# Point mutations in a minibinder against a bacterial HEPN domain protein

The target, a bacterial HEPN domain-containing protein, has the sequence MNRNDLQRMSRMRFEDAGTLLKSGRYAAAYYLAGYSIECAIKACIARQVKRYEFPDKGLVDRAYSHDLEKLIGVAGLATALKSDTKANKNLDLNWAAVKDWNTSIRYNVNVSRSQAEDFCSACFGRRDGVLSWVKKRW

The starting design, a 69-residue minibinder, has the sequence NPPMTDDDMEETLDTLISARFAELAAELEATGDPEARERLRRELVAMAYRRPDQLTPEQVAYAERLERE

Backbone model:
């Protein structure tokens, strides 16, 4: 699966999450919004592989994860994200809401309307959403 | 089926967040249970802190009054 496929998958999950929110399908919207972010970060990781010609085996092994904070690190984006969240309160709050998505989906079997709406706002807010931030780098 | 644009998503989220705020504010005004009132107060204040651009000016002002109390 290449960078362009991952970008397309991220957009597809973005669209699906929006439709599910409108339909009141909050748990599904929550899960697919997180997958949209995961695919977007993985596209950033795939960008690195093309840049270096040969994938590092350690990079490939670390990229096999659903932990968004770990994937940001694997993508080489941790320093930029730390700097930008320090400079932008809205982005900081949005990332804080999003970064634990993988843990949250394992332990939260009932996603409320408020949880889904807040999470999707954190992911997809046009100006300070996490997806918007990642897309500048993918 | 028209694709969901960034503008379509933003409008959807703004509408949903503002409507949810209004629902919780109405619940706060209706309940007499002190624990429920404090929980709703904290939630409304937190929403306005995190999402001021998704709320109306009146809703932000309401949350600011709650925070002072």
């Amino acid at each position: 699966m290449n960078r362009n496929d991952l970008q397309r998958m991220s957009r597809m999950r973005f669209e699906d999450a929006g439709t599910l929110l409108k339909s009141g399908r909050y748990a599904a919207a929550y899960y697919l919004a997180g997958y949209s972010i995961e695919c977007a970060i993985k596209a950033c990781i795939a960008r690195q592989v093309k840049r270096y010609e040969f994938p590092d085996k350690g990079l490939v092994d670390r990229a096999y994860s659903h932990d968004l904070e770990k994937l940001i690190g694997v993508a080489g984006l941790a320093t930029a994200l730390k700097s930008d969240t320090k400079a932008n309160k809205n982005l900081d709050l949005n990332w804080a809401a999003v970064k634990d998505w993988n843990t949250s989906i394992r332990y939260n079997v009932n996603v409320s309307r408020s949880q889904a709406e807040d999470f999707c706002s954190a992911c997809f807010g046009r100006r300070d959403g996490v997806l918007s931030w990642v897309k500048k780098r993918w | 089926n028209p694709p969901m644009t960034d503008d379509d998503m933003e409008e959807t989220l703004d509408t949903l967040i503002s409507a949810r705020f209004a629902e919780l504010a109405a619940e706060l005004e209706a309940t007499g249970d002190p624990e429920a009132r404090e929980r709703l107060r904290r939630e409304l204040v937190a929403m306005a802190y995190r999402r001021p651009d998704q709320l109306t000016p009146e809703q932000v002002a309401y949350a600011e009054r709650l925070e002072r109390e």

The site is mostly helical. It includes target residues F14 to K22, K89 to N94, and a stretch from R113 to F124 that runs into a loop at G125 and R126. The binder meets it with its N-terminal loop and first two helices. Below, target residues are labelled as such, and all others belong to the binder.

Every structure and effect described here is a model's prediction, plausible but not verified by measurement. Each mutant is made from the running best, initially the starting design, and compared with it.

## Q54H

Predicted affinity after Q54H stands far above that of the running best. In helix 2, histidine keeps the hydrogen bond that glutamine makes to target S121, and its more rigid side chain may hold that bond more steadily. In helix 1, E10 gains a hydrogen bond to the backbone of target R126, while R20 settles against target S114 and forms a salt bridge with target E117. Q54H is carried forward.

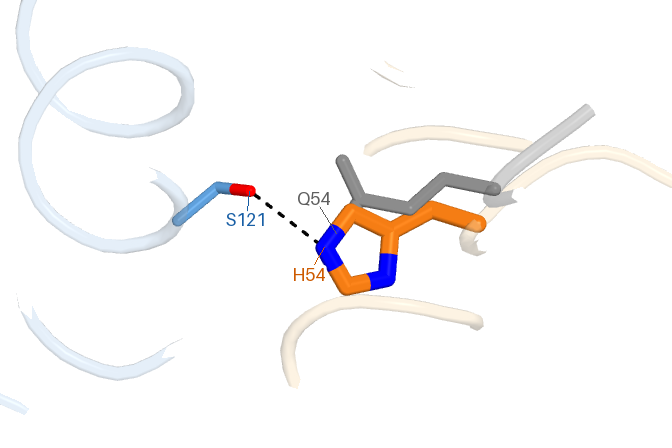
Q54H beside target S121, with the old side chain in gray, the new one in orange and target residues in blue. Each close-up shows one of several predicted models, with close polar atoms joined by dashes; the discussion ignores those that don't recur across predictions.

## R51L

Relative to the running best, R51L is predicted to make the design a much poorer binder. From helix 2, R51 hydrogen-bonds to target N94 and the backbone of target D118, pairs with the D118 carboxylate, and lies against target S121 and A122. Leucine can supply none of the polar interactions, which probably explains why the model cannot place this mutant reliably. R51 stays.

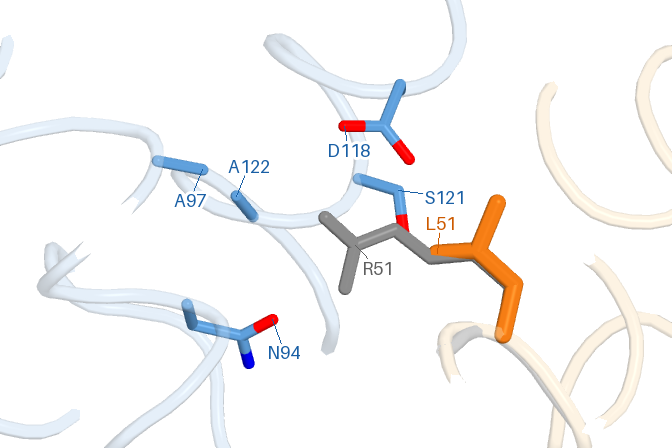
R51L superposed on the earlier pose, near target N94, D118, S121 and A122.

## M9L and E10D

If we introduce M9L and E10D, the model shows much looser binding, with no dependable arrangement of the complex. In helix 1, M9 lies across target F14, G18 and F124, and E10 bonds to the backbone of target R126. Branched leucine may fit less well than flexible methionine, and aspartate may fall short of the backbone, but the effects cannot be separated. Neither is kept.

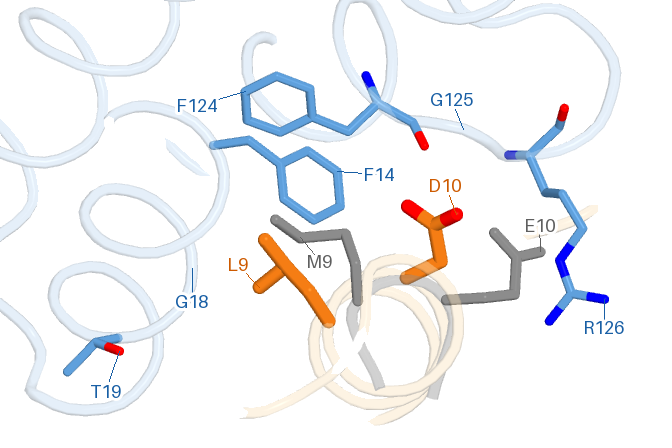
M9L and E10D superposed on the earlier pose, near target F14, G18, F124 and R126.

## L13R and E23Q

The predicted consequence of L13R and E23Q for complex formation is a large loss, and the binder's position becomes uncertain. L13 sits against target C120, S121 and F124, a largely nonpolar patch likely to resist a long, charged side chain. Further along helix 1, glutamine removes the charge that pairs E23 with target R113. Either could be responsible, and both are discarded.

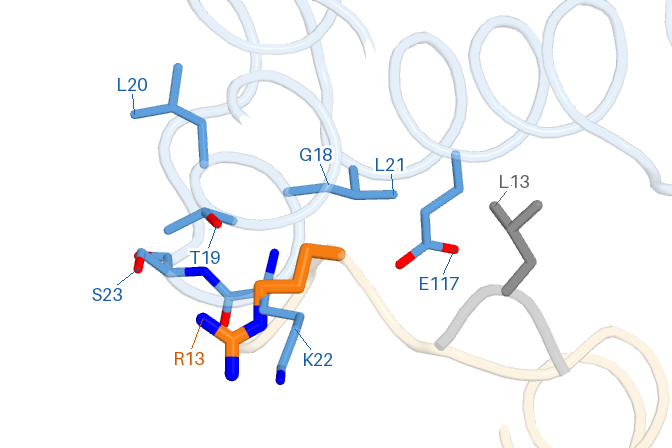
L13R superposed on the earlier pose, near target G18, L21, K22 and E117.

## D7Q and M9V

For D7Q and M9V, the model expects binding to fall sharply, and it finds no convincing complex. Glutamine cannot reproduce the salt bridge between D7 and target R126. Valine is shorter than methionine and less suited to a helix, so it may leave target F14 and F124 poorly covered. The share of each is unknown, and the running best is unchanged.

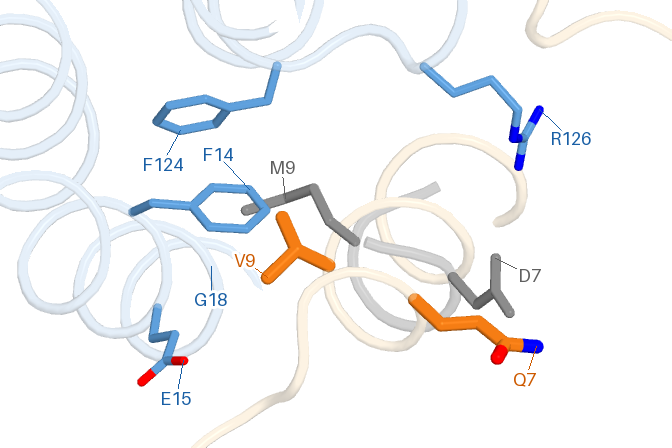
M9V and D7Q near target F14, G18, F124 and R126.

## R50N and D53N

The computed verdict on R50N and D53N is improved binding. R50 gives up its salt bridge with target D118, and N50 only grazes target L93. D53, however, lies close to the like charge of target D128, whereas neutral N53 lightly brushes target N90, R127 and D128. Elsewhere, D6 gains a salt bridge with target K135. Relief of repulsion is a plausible cause, although neither helix 2 mutation is tested alone. Both are carried forward.

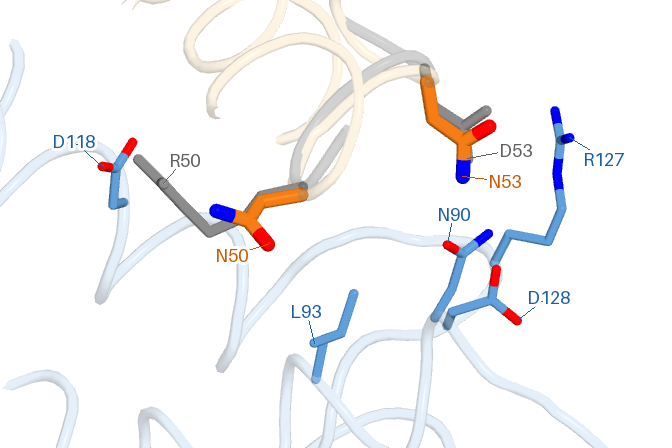
R50N and D53N near target N90, L93, D118, R127 and D128.

## H54Q

Modelled affinity after H54Q stands far below that of the running best. Restoring glutamine removes the histidine that bonds to target S121, and the model no longer settles on a binding mode. Glutamine makes a bond to the same serine in the starting design, so the preference probably reflects the ring's shape or rigidity. H54 stays.

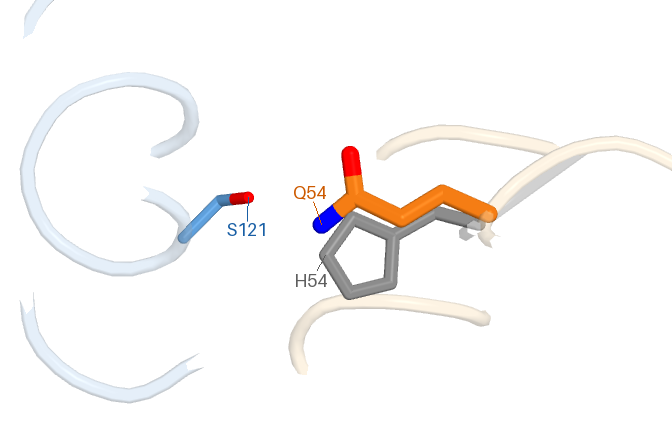
H54Q superposed on the earlier pose, beside target S121.

## M9W and R51L

Relative to the running best, M9W and R51L are expected to make a far poorer binder, one the model cannot position with confidence. Tryptophan may be too bulky for the space by target F14, G18 and F124, while leucine forfeits the hydrogen bond from R51 to target N94. Since R51L alone already causes a large predicted loss, this mutant says little about tryptophan. Neither is retained.

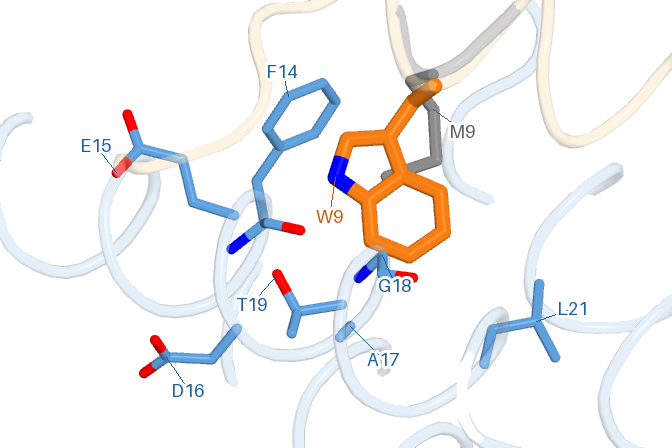
M9W superposed on the earlier pose, near target F14, E15, G18 and L21.

## T5L and D6W

If we introduce T5L and D6W, we see much looser predicted binding and no well-defined complex. T5, in the loop before helix 1, only skims target F14, while D6 pairs with target K135. Tryptophan removes that charge pair, and losing threonine and aspartate here may also destabilize the start of the helix, which such residues often cap. Both are set aside.

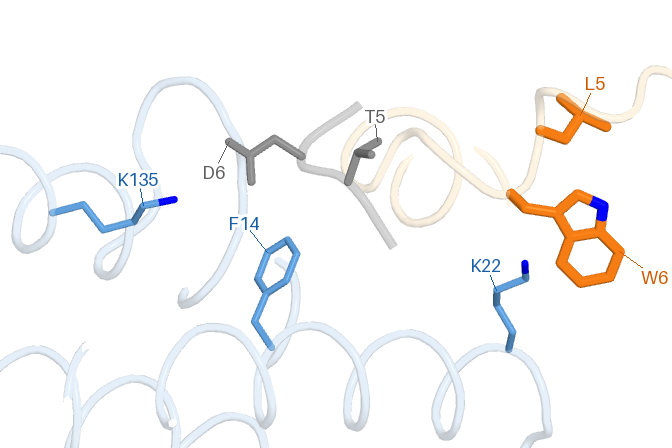
T5L and D6W near target F14, K22 and K135.

## D6E and P52K

The modelled consequence of D6E and P52K for complex formation is a gain. E6 preserves the salt bridge with target K135 using a longer side chain. Position 52, in helix 2, makes no lasting contact as proline or lysine, but its neighbour R51 now rests against target D118. Better reach at 6 or a more accommodating backbone at 52 could contribute. Both are carried forward.

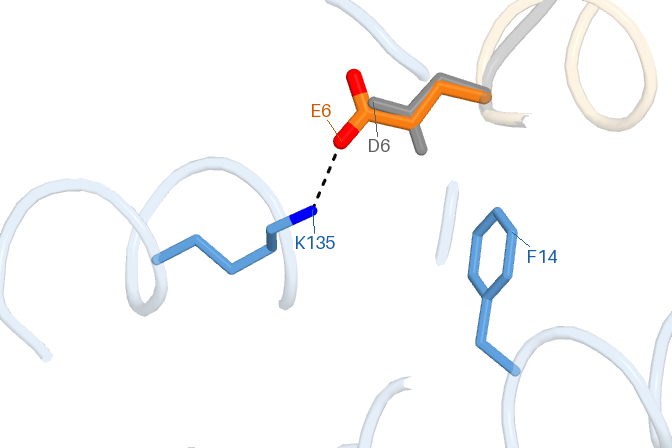
D6E near target F14 and K135.

## E10D and E23T

For E10D and E23T, the model expects binding to fall steeply. D10 still lies against target R126 and forms a salt bridge with it, but the hydrogen bond to its backbone disappears. T23 loses the salt bridge with target R113 and makes no lasting contact. The new charge pair apparently cannot offset these losses, whose separate costs are unknown. Both glutamates stay.

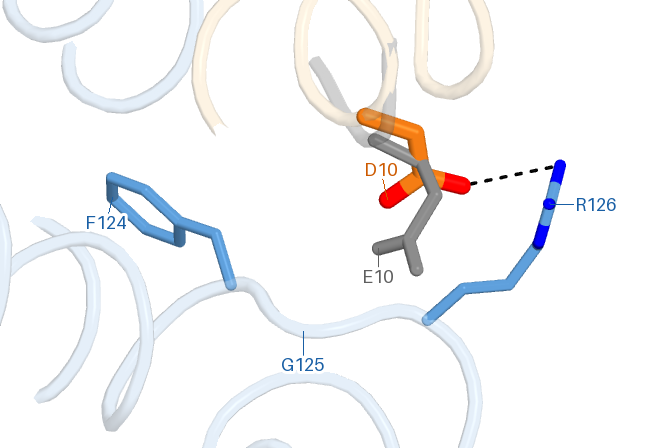
E10D near target F124, G125 and R126.

## V60I

The predicted verdict on V60I is essentially unchanged binding. Position 60 lies in helix 3, where neither valine nor the slightly larger isoleucine engages the target. The mutation is not adopted.

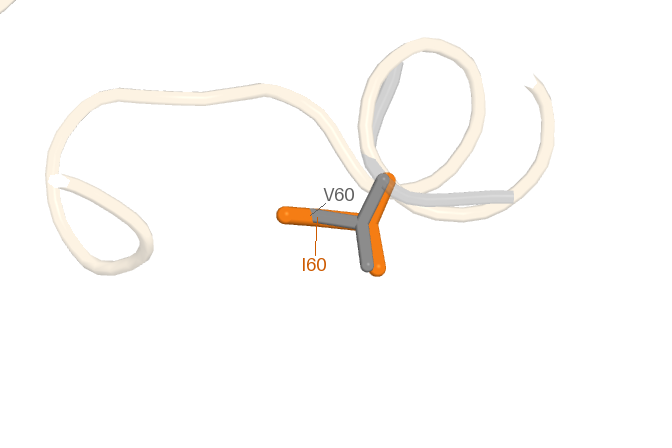
V60I, with no target residue close enough to be drawn.

## N1S and Y49K

Computed affinity after N1S and Y49K stands about level with that of the running best. The terminal residue makes no persistent contact in either form. In helix 2, Y49 rests on target L93, which lysine scarcely reaches, so this aromatic contact appears to contribute little. The running best is unchanged.

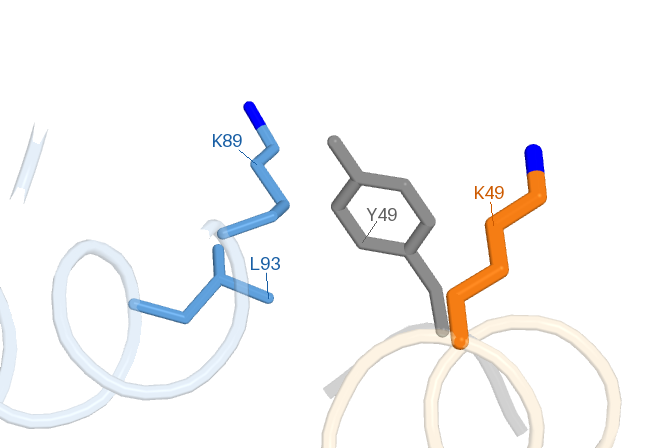
Y49K near target K89 and L93.

## N1S and R68A

Relative to the running best, N1S and R68A are predicted to make a roughly equivalent binder. Neither the N-terminus nor position 68, in helix 3, holds the target before or after mutation, which fits the lack of effect. Neither is kept.

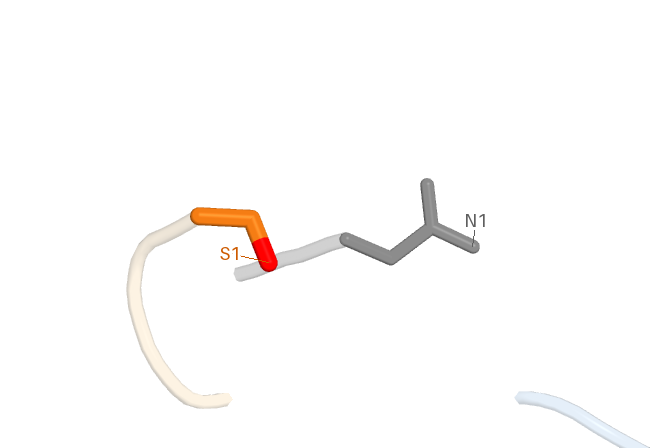
N1S with the old binder superposed on the new pose and no target residue near enough to draw.

## M4K and L13V

If we introduce M4K and L13V, the model gives much looser binding and no trustworthy placement. M4 extends from the N-terminal loop onto target E15 and G18. Lysine might be expected to suit that glutamate, but any benefit is not apparent in this pair. Valine shortens the side chain facing target C120, S121 and F124, possibly leaving a gap. The cause is unresolved, and both are discarded.

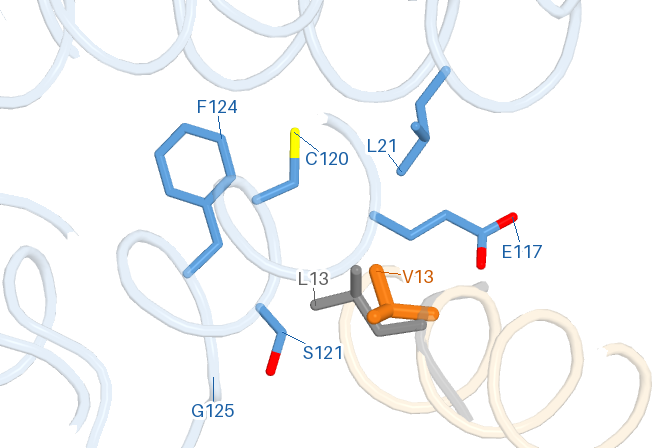
L13V superposed on the earlier pose, near target L21, C120, S121 and F124.

## E10P

The expected consequence of E10P for complex formation is a large loss. Proline still lies against target R126 but cannot hydrogen-bond to its backbone, and D7 loses its salt bridge with the same arginine. New contacts from M4 to target K22, E6 to target F14 and R51 to the backbone of target D118 do not compensate. Proline may also distort helix 1. E10 stays.

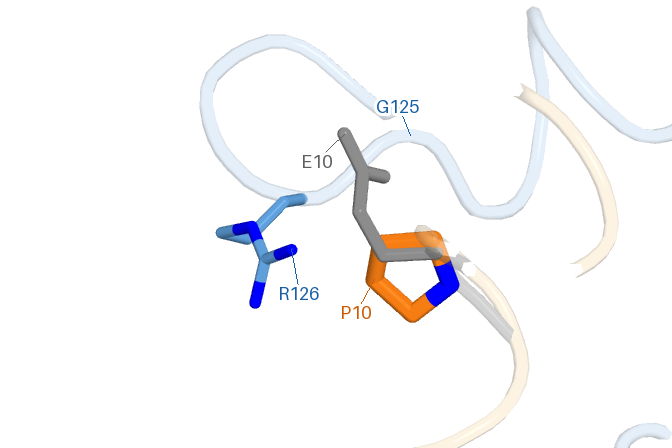
E10P near target G125 and R126.

## E27A

For E27A, the model expects binding to hold about steady. Although E27 belongs to helix 1, it has no lasting contact with the target, and neither does alanine, so its charge seems dispensable. The mutation is not carried forward.

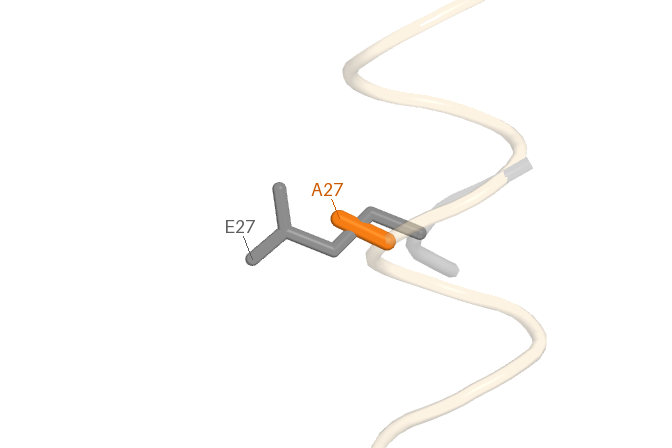
E27A, with no target residue within drawing distance.

## A19L

The modelled verdict on A19L is reduced binding. At this helix 1 position, alanine and leucine both make only glancing contact with target R113, so the contacts do not explain the decline. A19 stays.

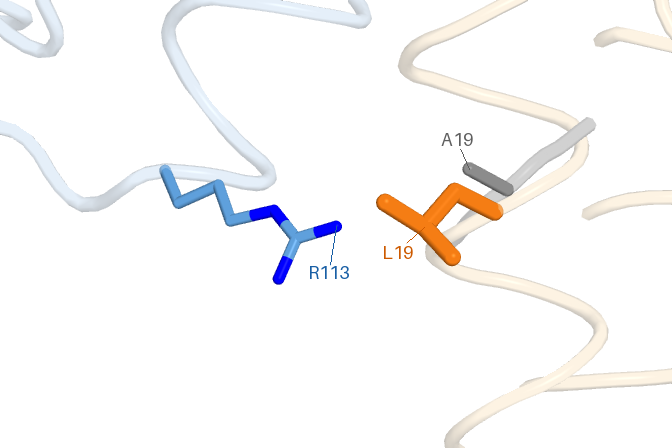
A19L beside target R113.

## The resulting design and what the target favors

The best design overall carries D6E, R50N, P52K, D53N and Q54H. It is predicted to bind far better than the starting design, with a confidently modelled interface, and its sequence is NPPMTEDDMEETLDTLISARFAELAAELEATGDPEARERLRRELVAMAYNRKNHLTPEQVAYAERLERE

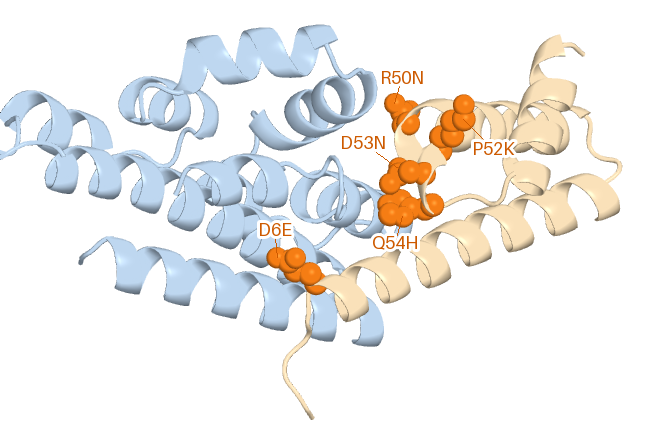
The whole final complex, with the target in pale blue, the binder in pale orange and side chains that differ from the start as orange spheres.

The predictions favor a nonpolar face on helix 1 and the preceding loop. M9 and L13 cover target F14, G18, C120 and F124, flanked by M4, T12, L16 and I17. Methionine at 9 and leucine at 13 are the safest choices, although every replacement there comes with a second mutation.

Around this face, the predictions favor charges that complement the target: E6 for target K135, D7 and E10 for target R126, E23 for target R113, and R20 for target E117 and D118. Glutamate at 10 reaches the target backbone, which neither aspartate nor proline does.

In helix 2, the clearest predicted preferences are histidine at 54, bonded to target S121, and arginine at 51, bonded to target N94 and S121. Asparagines at 50 and 53 are favored as a pair, possibly because they spare target D128 an acidic neighbour. Positions 1, 27, 49, 60 and 68 tolerate the substitutions tried.

The predictions argue against leucine at 51 or 19, glutamine at 54 and proline at 10. On the less direct evidence of paired mutations, they also discourage reshaping the nonpolar face or removing the acidic side chains that meet the target's arginines and lysine.